User: What chemical problem does this site on the FeS cluster biogenesis domain-containing protein from Priestia koreensis pose?

Model: Leucines lie beside glutamates on a surface formed by a helix, strands and loops. A binder has to cover greasy side chains while giving the neighbouring charges water or polar partners. All structures and outcomes here are computed, with no experimental check.

User: The target sequence is: MMKVTERAANYVQALHQELGEEGFLRIRIKSECCNQYQYSFSLALSPQDGDVTEEISGITVLVNQADWRYMKDIKVDVVDGEFIVHNPHPLLSL

The starting minibinder is: GPLSPAERRRERSERIIAELVERAKKGPEDEEAARVASQMSRSELFRLSPIAQYLLEKAEAEGDPAYASDMPAMRIVIAMLEAAAQ

How does the binder's p.Ala6Asn/p.Arg10Asn/p.Arg47Tyr fare?

Model: It scores far below the start, with no reliable pose. Originally, binder Ala6 rests on target Gln17, while Arg10 in helix 1 and Arg47 in helix 3 converge on target Glu18. Removing both positive charges beside that acid may be costly.

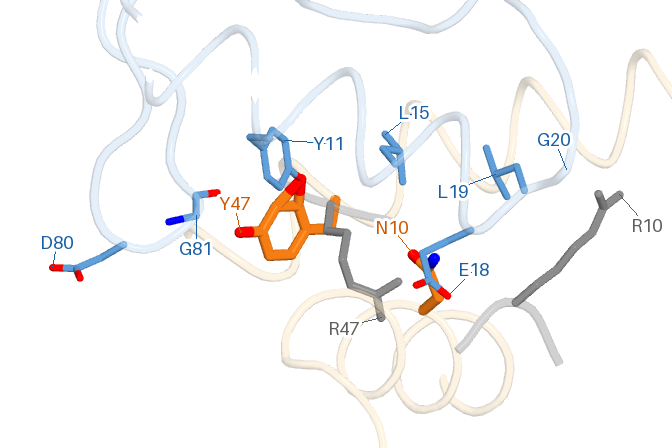
Substitutions p.Arg47Tyr/p.Arg10Asn near target Leu15, Glu18 and Leu19, with old side chains gray, new ones orange and target residues blue. In every panel, a dashed line is a polar contact in that particular model; the text goes by what most predictions agree on, which may be fewer bonds.

User: What about p.Arg47Tyr/p.Pro50Asn/p.Tyr54Leu?

Model: Predicted affinity falls, and the placement is uncertain. In the start, binder Pro50 touches target Ser42, and Tyr54 covers target Leu19, Leu43 and Leu45 while hydrogen-bonding to Glu21. Leucine cannot make that bond, though the other substitutions may also contribute.

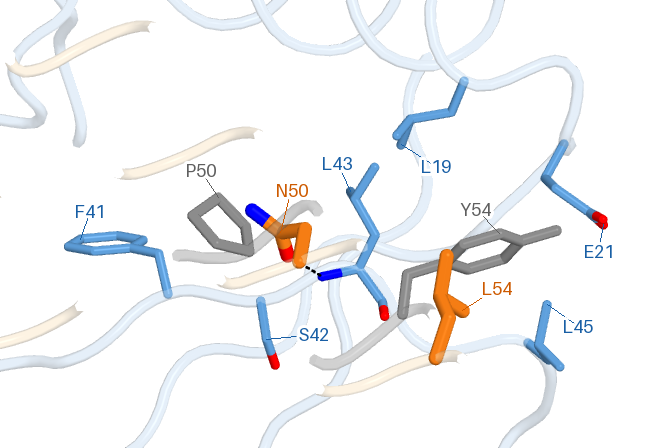
Substitutions p.Tyr54Leu/p.Pro50Asn near target Leu19, Glu21, Ser42 and Leu43.

User: And p.Ala6Gly/p.Arg47Asn/p.Tyr54Met/p.Ala61Met?

Model: The modelled interface deteriorates sharply, leaving no dependable pose. The binder gives up Arg47's charge and Tyr54's ring and hydroxyl, and glycine may loosen helix 1. Its Ala61 only grazed target Leu45.

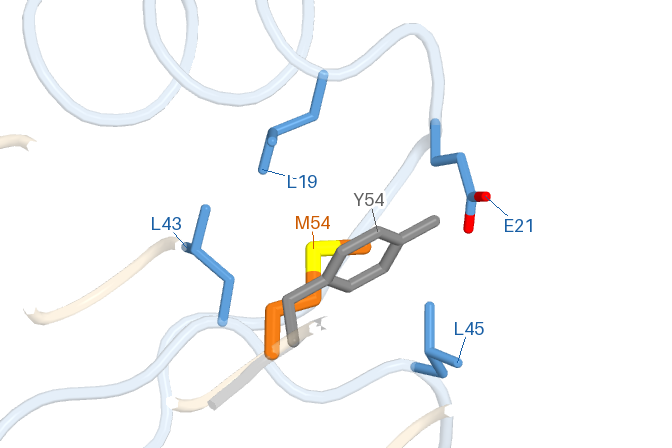
Substitution p.Tyr54Met near target Leu19, Glu21, Leu43 and Leu45.

User: What does p.Ala6Phe/p.Arg47Tyr/p.Ala61Ser do?

Model: The predicted effect is strongly negative. With no trustworthy pose, I can only infer that losing binder Arg47's salt bridge to target Glu18 matters, or that phenylalanine crowds target Gln17.

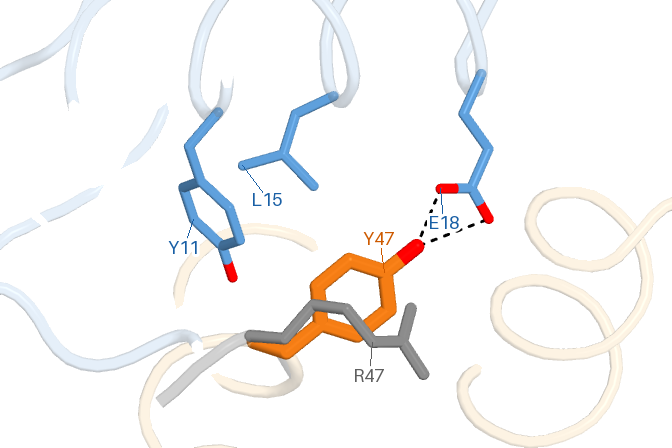
Substitution p.Arg47Tyr near target Tyr11, Leu15 and Glu18.

User: How about p.Glu14Asp/p.Ser43Ala/p.Met80Ile?

Model: This design scores above the start and becomes the current lead. Binder positions 14 and 80 make no steady contact, and 43 still just brushes target Tyr11, Asp80 and Gly81. Elsewhere, binder Ile51 gains packing on target Glu18 and Tyr54 on Ala44, while Arg10 and Arg47 lose some leucine packing. These shifts don't clearly explain the gain.

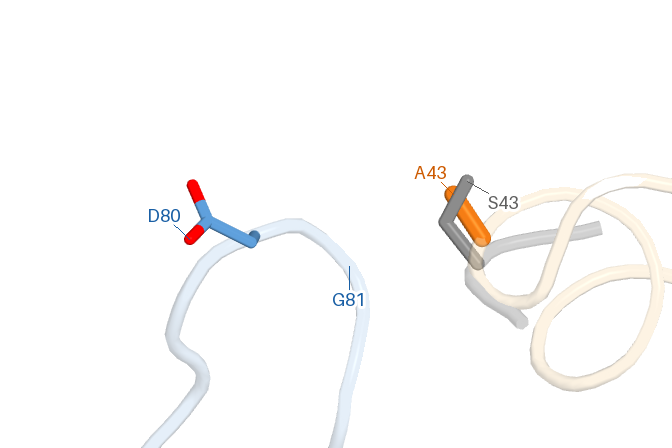
Substitution p.Ser43Ala near target Asp80 and Gly81.

User: On that lead, what about p.Arg9Thr/p.Arg10Lys/p.Lys58Tyr?

Model: Predicted affinity falls steeply, and no pose is convincing. In the lead, binder Arg9 pairs with target Glu18, Arg10 hydrogen-bonds to target Leu19's backbone, and Lys58 pairs with target Glu21. Threonine and tyrosine cannot form those salt bridges.

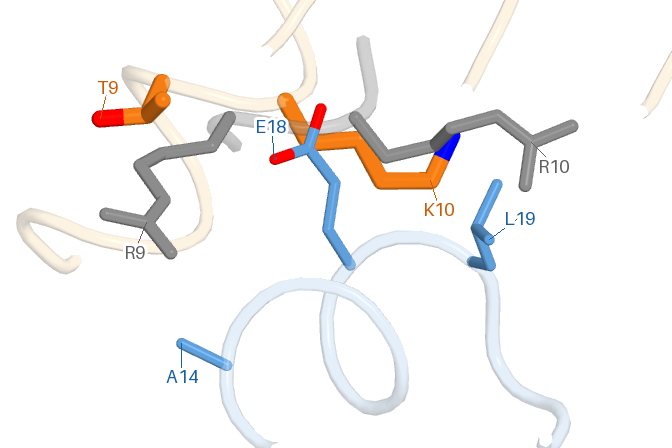
Substitutions p.Arg9Thr/p.Arg10Lys laid onto the earlier design's pose, near target Ala14, Glu18 and Leu19.

User: And p.Arg10Gln/p.Ser13Asn/p.Ile51Val/p.Ala61Met?

Model: It scores well below the current lead, without a reliable pose. Binder Arg10, Ser13 and Ile51 all meet target Glu18 in the lead, Ser13 through a hydrogen bond. Reshaping them together plausibly spoils the fit around that acid.

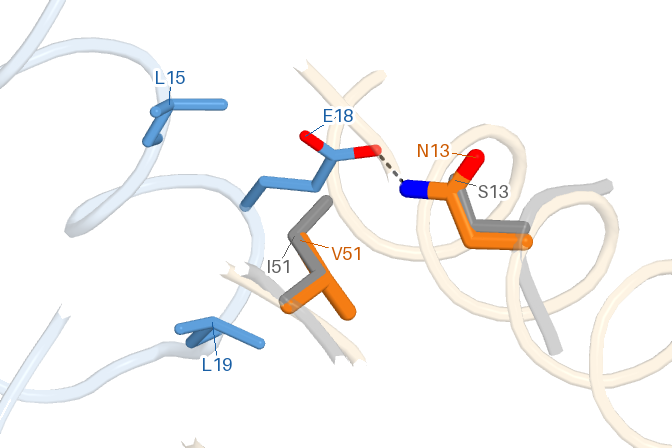
Substitutions p.Ile51Val/p.Ser13Asn near target Leu15, Glu18 and Leu19.

User: What happens with p.Phe46Arg/p.Ile51Val/p.Tyr54His?

Model: The modelled interface deteriorates. Binder Arg46 forms a salt bridge with target Glu82, but binder Arg42 loses its own. His54 keeps the hydrogen bond to target Glu21 and adds one to Leu43's backbone, yet leaves Ala44. The shorter Val51 hardly reaches target Leu15, Glu18 and Leu19. The new polar contacts apparently don't repay the lost packing.

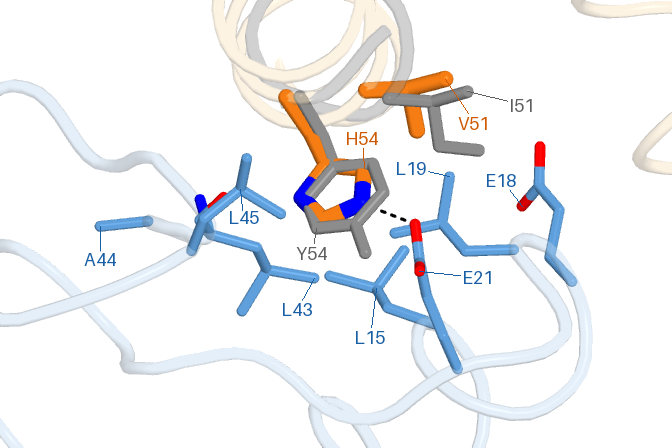
Substitutions p.Tyr54His/p.Ile51Val near target Leu15, Leu19, Glu21 and Leu43.

User: What about p.Pro50Phe alone?

Model: Predicted affinity rises greatly, making this the current lead. In binder helix 3, proline touched target Ser42 and Leu43; phenylalanine also reaches target Leu15, Phe41 and Phe83, although binder Gln53 leaves Ser42. The ring probably fills a hydrophobic hollow, and removing proline may also steady the helix.

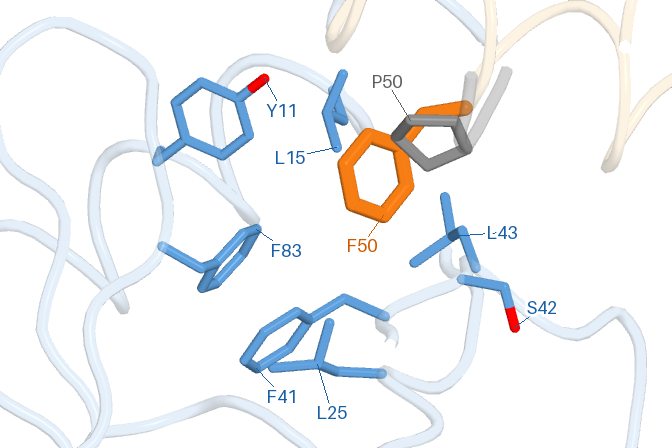
Substitution p.Pro50Phe near target Leu15, Phe41, Ser42, Leu43 and Phe83.

User: And p.Ser4Thr?

Model: Predicted affinity is essentially unchanged, so the lead stays. Neither side chain makes steady target contact from this binder loop.

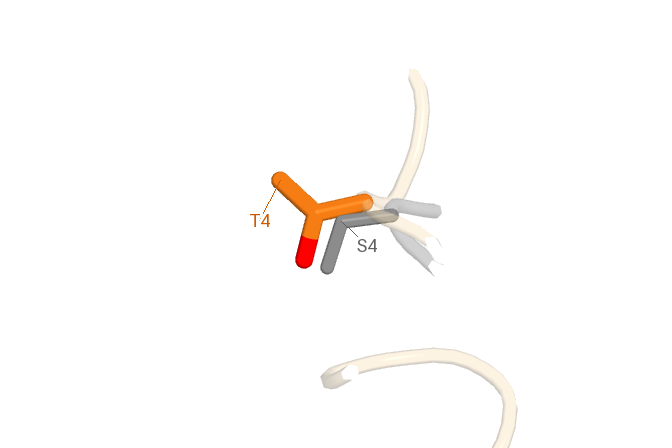
Substitution p.Ser4Thr, with no target residue close enough to draw.

User: How does p.Arg9Gln/p.Arg10Phe/p.Arg42Gln/p.Arg47Gln do?

Model: The predicted effect is heavily negative, and the pose becomes uncertain. Binder Arg9, Arg10 and Arg47 surrounded target Glu18, while Arg42 paired with target Glu82. Neutral replacements likely sacrifice attraction to this acidic surface.

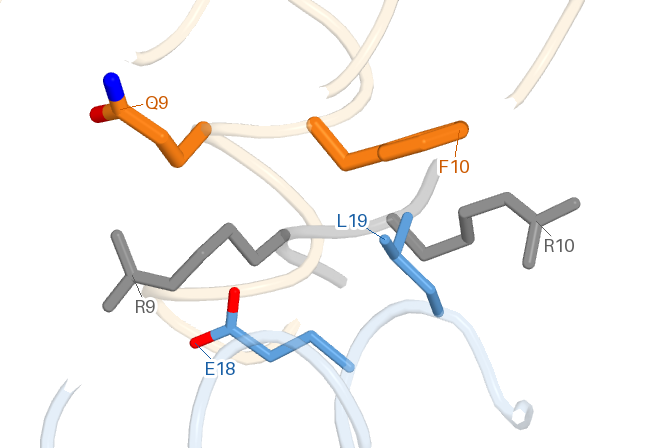
Substitutions p.Arg10Phe/p.Arg9Gln near target Glu18 and Leu19.

User: What of p.Ala34Arg/p.Met40Phe/p.Met71Arg?

Model: It scores about level with the current lead, which is retained. None of these binder positions steadily touches the target. Packing is gained around target Gly81 and Glu82 and lost around Ala44 and Leu45, perhaps cancelling out.

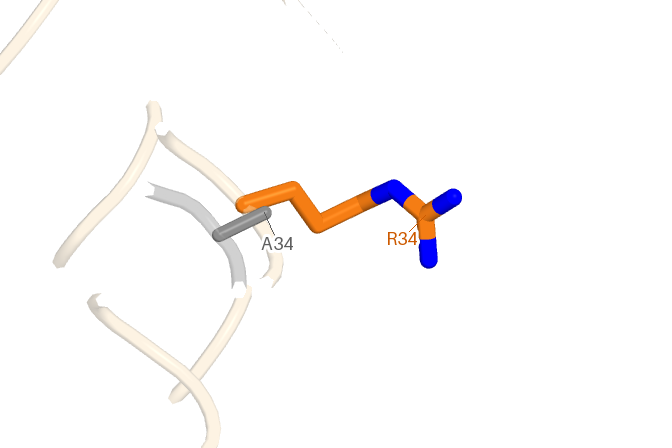
Substitution p.Ala34Arg, with no target residue close enough to draw.

User: And p.Ala6Trp/p.Arg47Gln/p.Glu57Tyr?

Model: Predicted affinity falls a long way, with no credible pose. Binder Glu57 had lain against target Ala44 and Leu45, hydrogen-bonding to Leu45's backbone. Tyrosine may not fit there, but binder Arg47's salt bridge is also removed and position 6 becomes much bulkier.

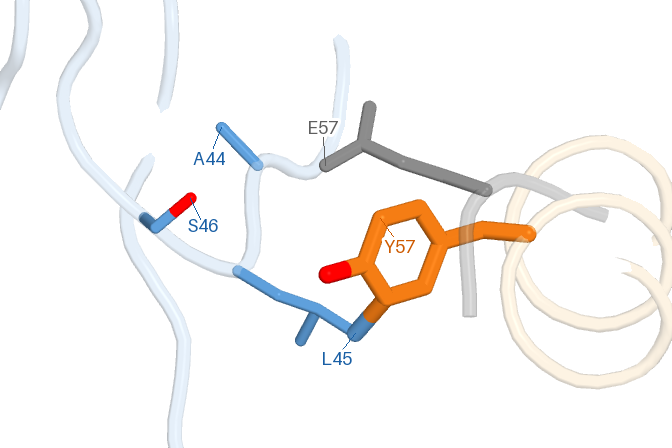
Substitution p.Glu57Tyr near target Ala44, Leu45 and Ser46.

User: What does p.Arg10Gln/p.Arg47Tyr/p.Tyr54Trp give?

Model: The modelled interface deteriorates severely. Binder Tyr47 packs against target Leu15 and offers Glu18 a hydrogen bond in place of the salt bridge. Gln10 scarcely reaches that glutamate, and binder Ala6, Arg9 and Ser13 lose their contacts, suggesting helix 1 disengages. Trp54 still covers the target leucines but loses the bond to Glu21.

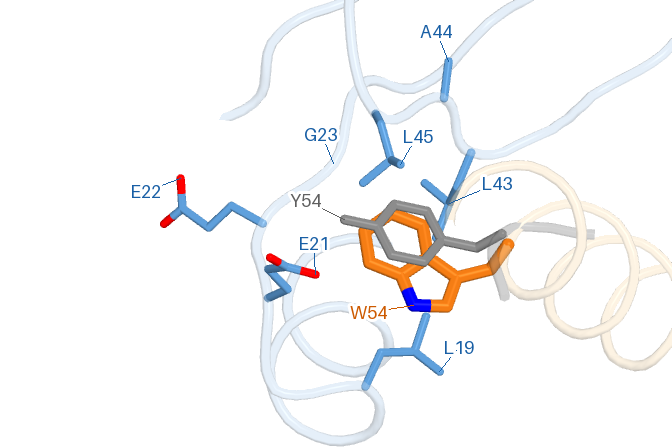
Substitution p.Tyr54Trp near target Leu19, Glu21, Leu43 and Leu45.

User: How about p.Phe50Asn/p.Leu55Pro/p.Glu57His?

Model: This design scores far below the current lead and adopts a different pose. Binder Asn50 hydrogen-bonds to target Ser42 but abandons Leu15, Phe41 and Phe83, and His57 leaves target Leu45. Binder Pro55 loses leucine's faint touch on target Leu19 and may distort helix 3.

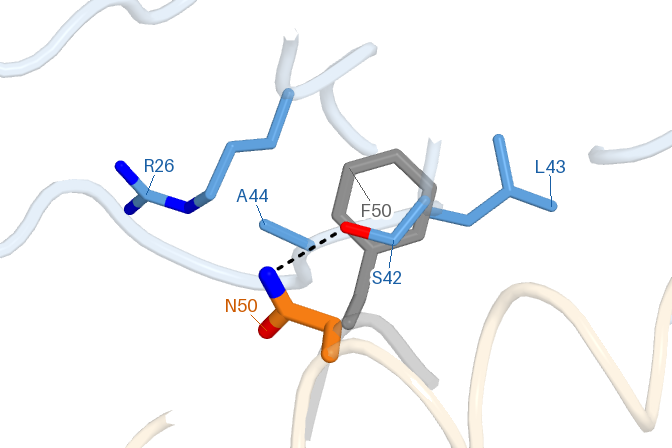
Substitution p.Phe50Asn near target Ser42, Leu43 and Ala44, with the old binder laid onto the new pose.

User: And p.Phe50Tyr/p.Tyr54Arg/p.Glu57Arg/p.Ala61Ile?

Model: The predicted effect is markedly negative. The binder shifts, with Tyr50 leaving the hollow for roughly Tyr54's former place among target Leu19, Glu21, Leu43 and Leu45. Binder Arg54 pairs with target Glu21, Arg57 lacks glutamate's backbone hydrogen bond, and Ile61 makes no steady contact. The new salt bridge apparently cannot offset vacating the hollow.

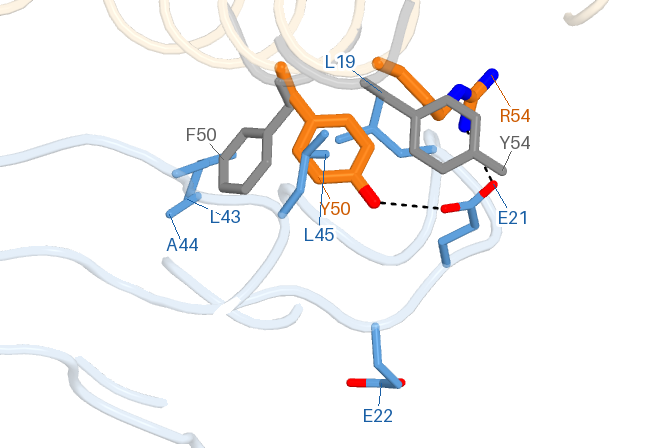
Substitutions p.Phe50Tyr/p.Tyr54Arg near target Leu19, Glu21, Leu43 and Leu45, with the old binder laid onto the new pose.

User: What about p.Lys26Gly/p.Val36Phe/p.Phe50Leu/p.Ile51Leu?

Model: Predicted affinity rises, and this becomes the current lead. Binder Leu50 packs only against target Leu43, but Leu51 trades target Glu18 for Leu15 while keeping Leu19, and binder Phe46 moves from target Glu82 to Phe83. Nonpolar surfaces may be better matched this way. Binder positions 26 and 36 make no steady contact, and no substitution can be credited alone.

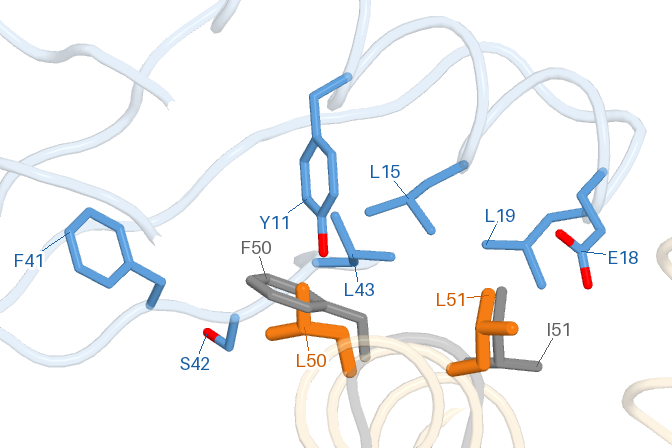
Substitutions p.Phe50Leu/p.Ile51Leu near target Leu15, Leu19, Phe41 and Leu43.

User: Which design is best overall?

Model: That last one, which scores far above the start and has a confidently predicted interface. It carries p.Glu14Asp/p.Lys26Gly/p.Val36Phe/p.Ser43Ala/p.Pro50Leu/p.Ile51Leu/p.Met80Ile.

Its sequence is: GPLSPAERRRERSDRIIAELVERAKGGPEDEEAARFASQMSRAELFRLSLLAQYLLEKAEAEGDPAYASDMPAMRIVIAILEAAAQ

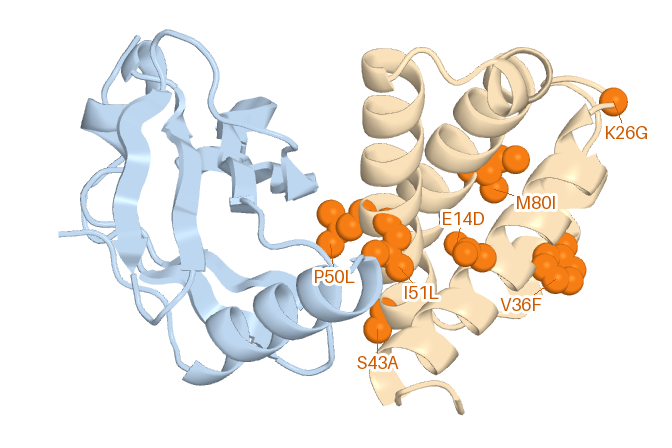
The final complex, with the target pale blue, the binder pale orange and side chains differing from the start as orange spheres.

User: So what does this target want from a binder?

Model: The predictions favor a hydrophobic centre on helix 3 with polar partners around it. Binder Phe46, phenylalanine or leucine at 50, and leucine or isoleucine at 51 cover target Leu15, Leu19, Phe41, Leu43 and Phe83. Binder Tyr54 suits the boundary, laying its ring on leucines and hydrogen-bonding to target Glu21.

At the rim, they favor binder Arg9, Arg10, Ser13 and Arg47 around target Glu18, Arg42 opposite Glu82, Lys58 opposite Glu21, and Glu57 beside Leu45.

They disfavor removing those positive charges, replacing Tyr54, shortening position 51 to valine, or putting proline or a polar group at 50. Most of these warnings rest on combined substitutions; the clearest isolated evidence is the predicted gain from phenylalanine over proline at 50.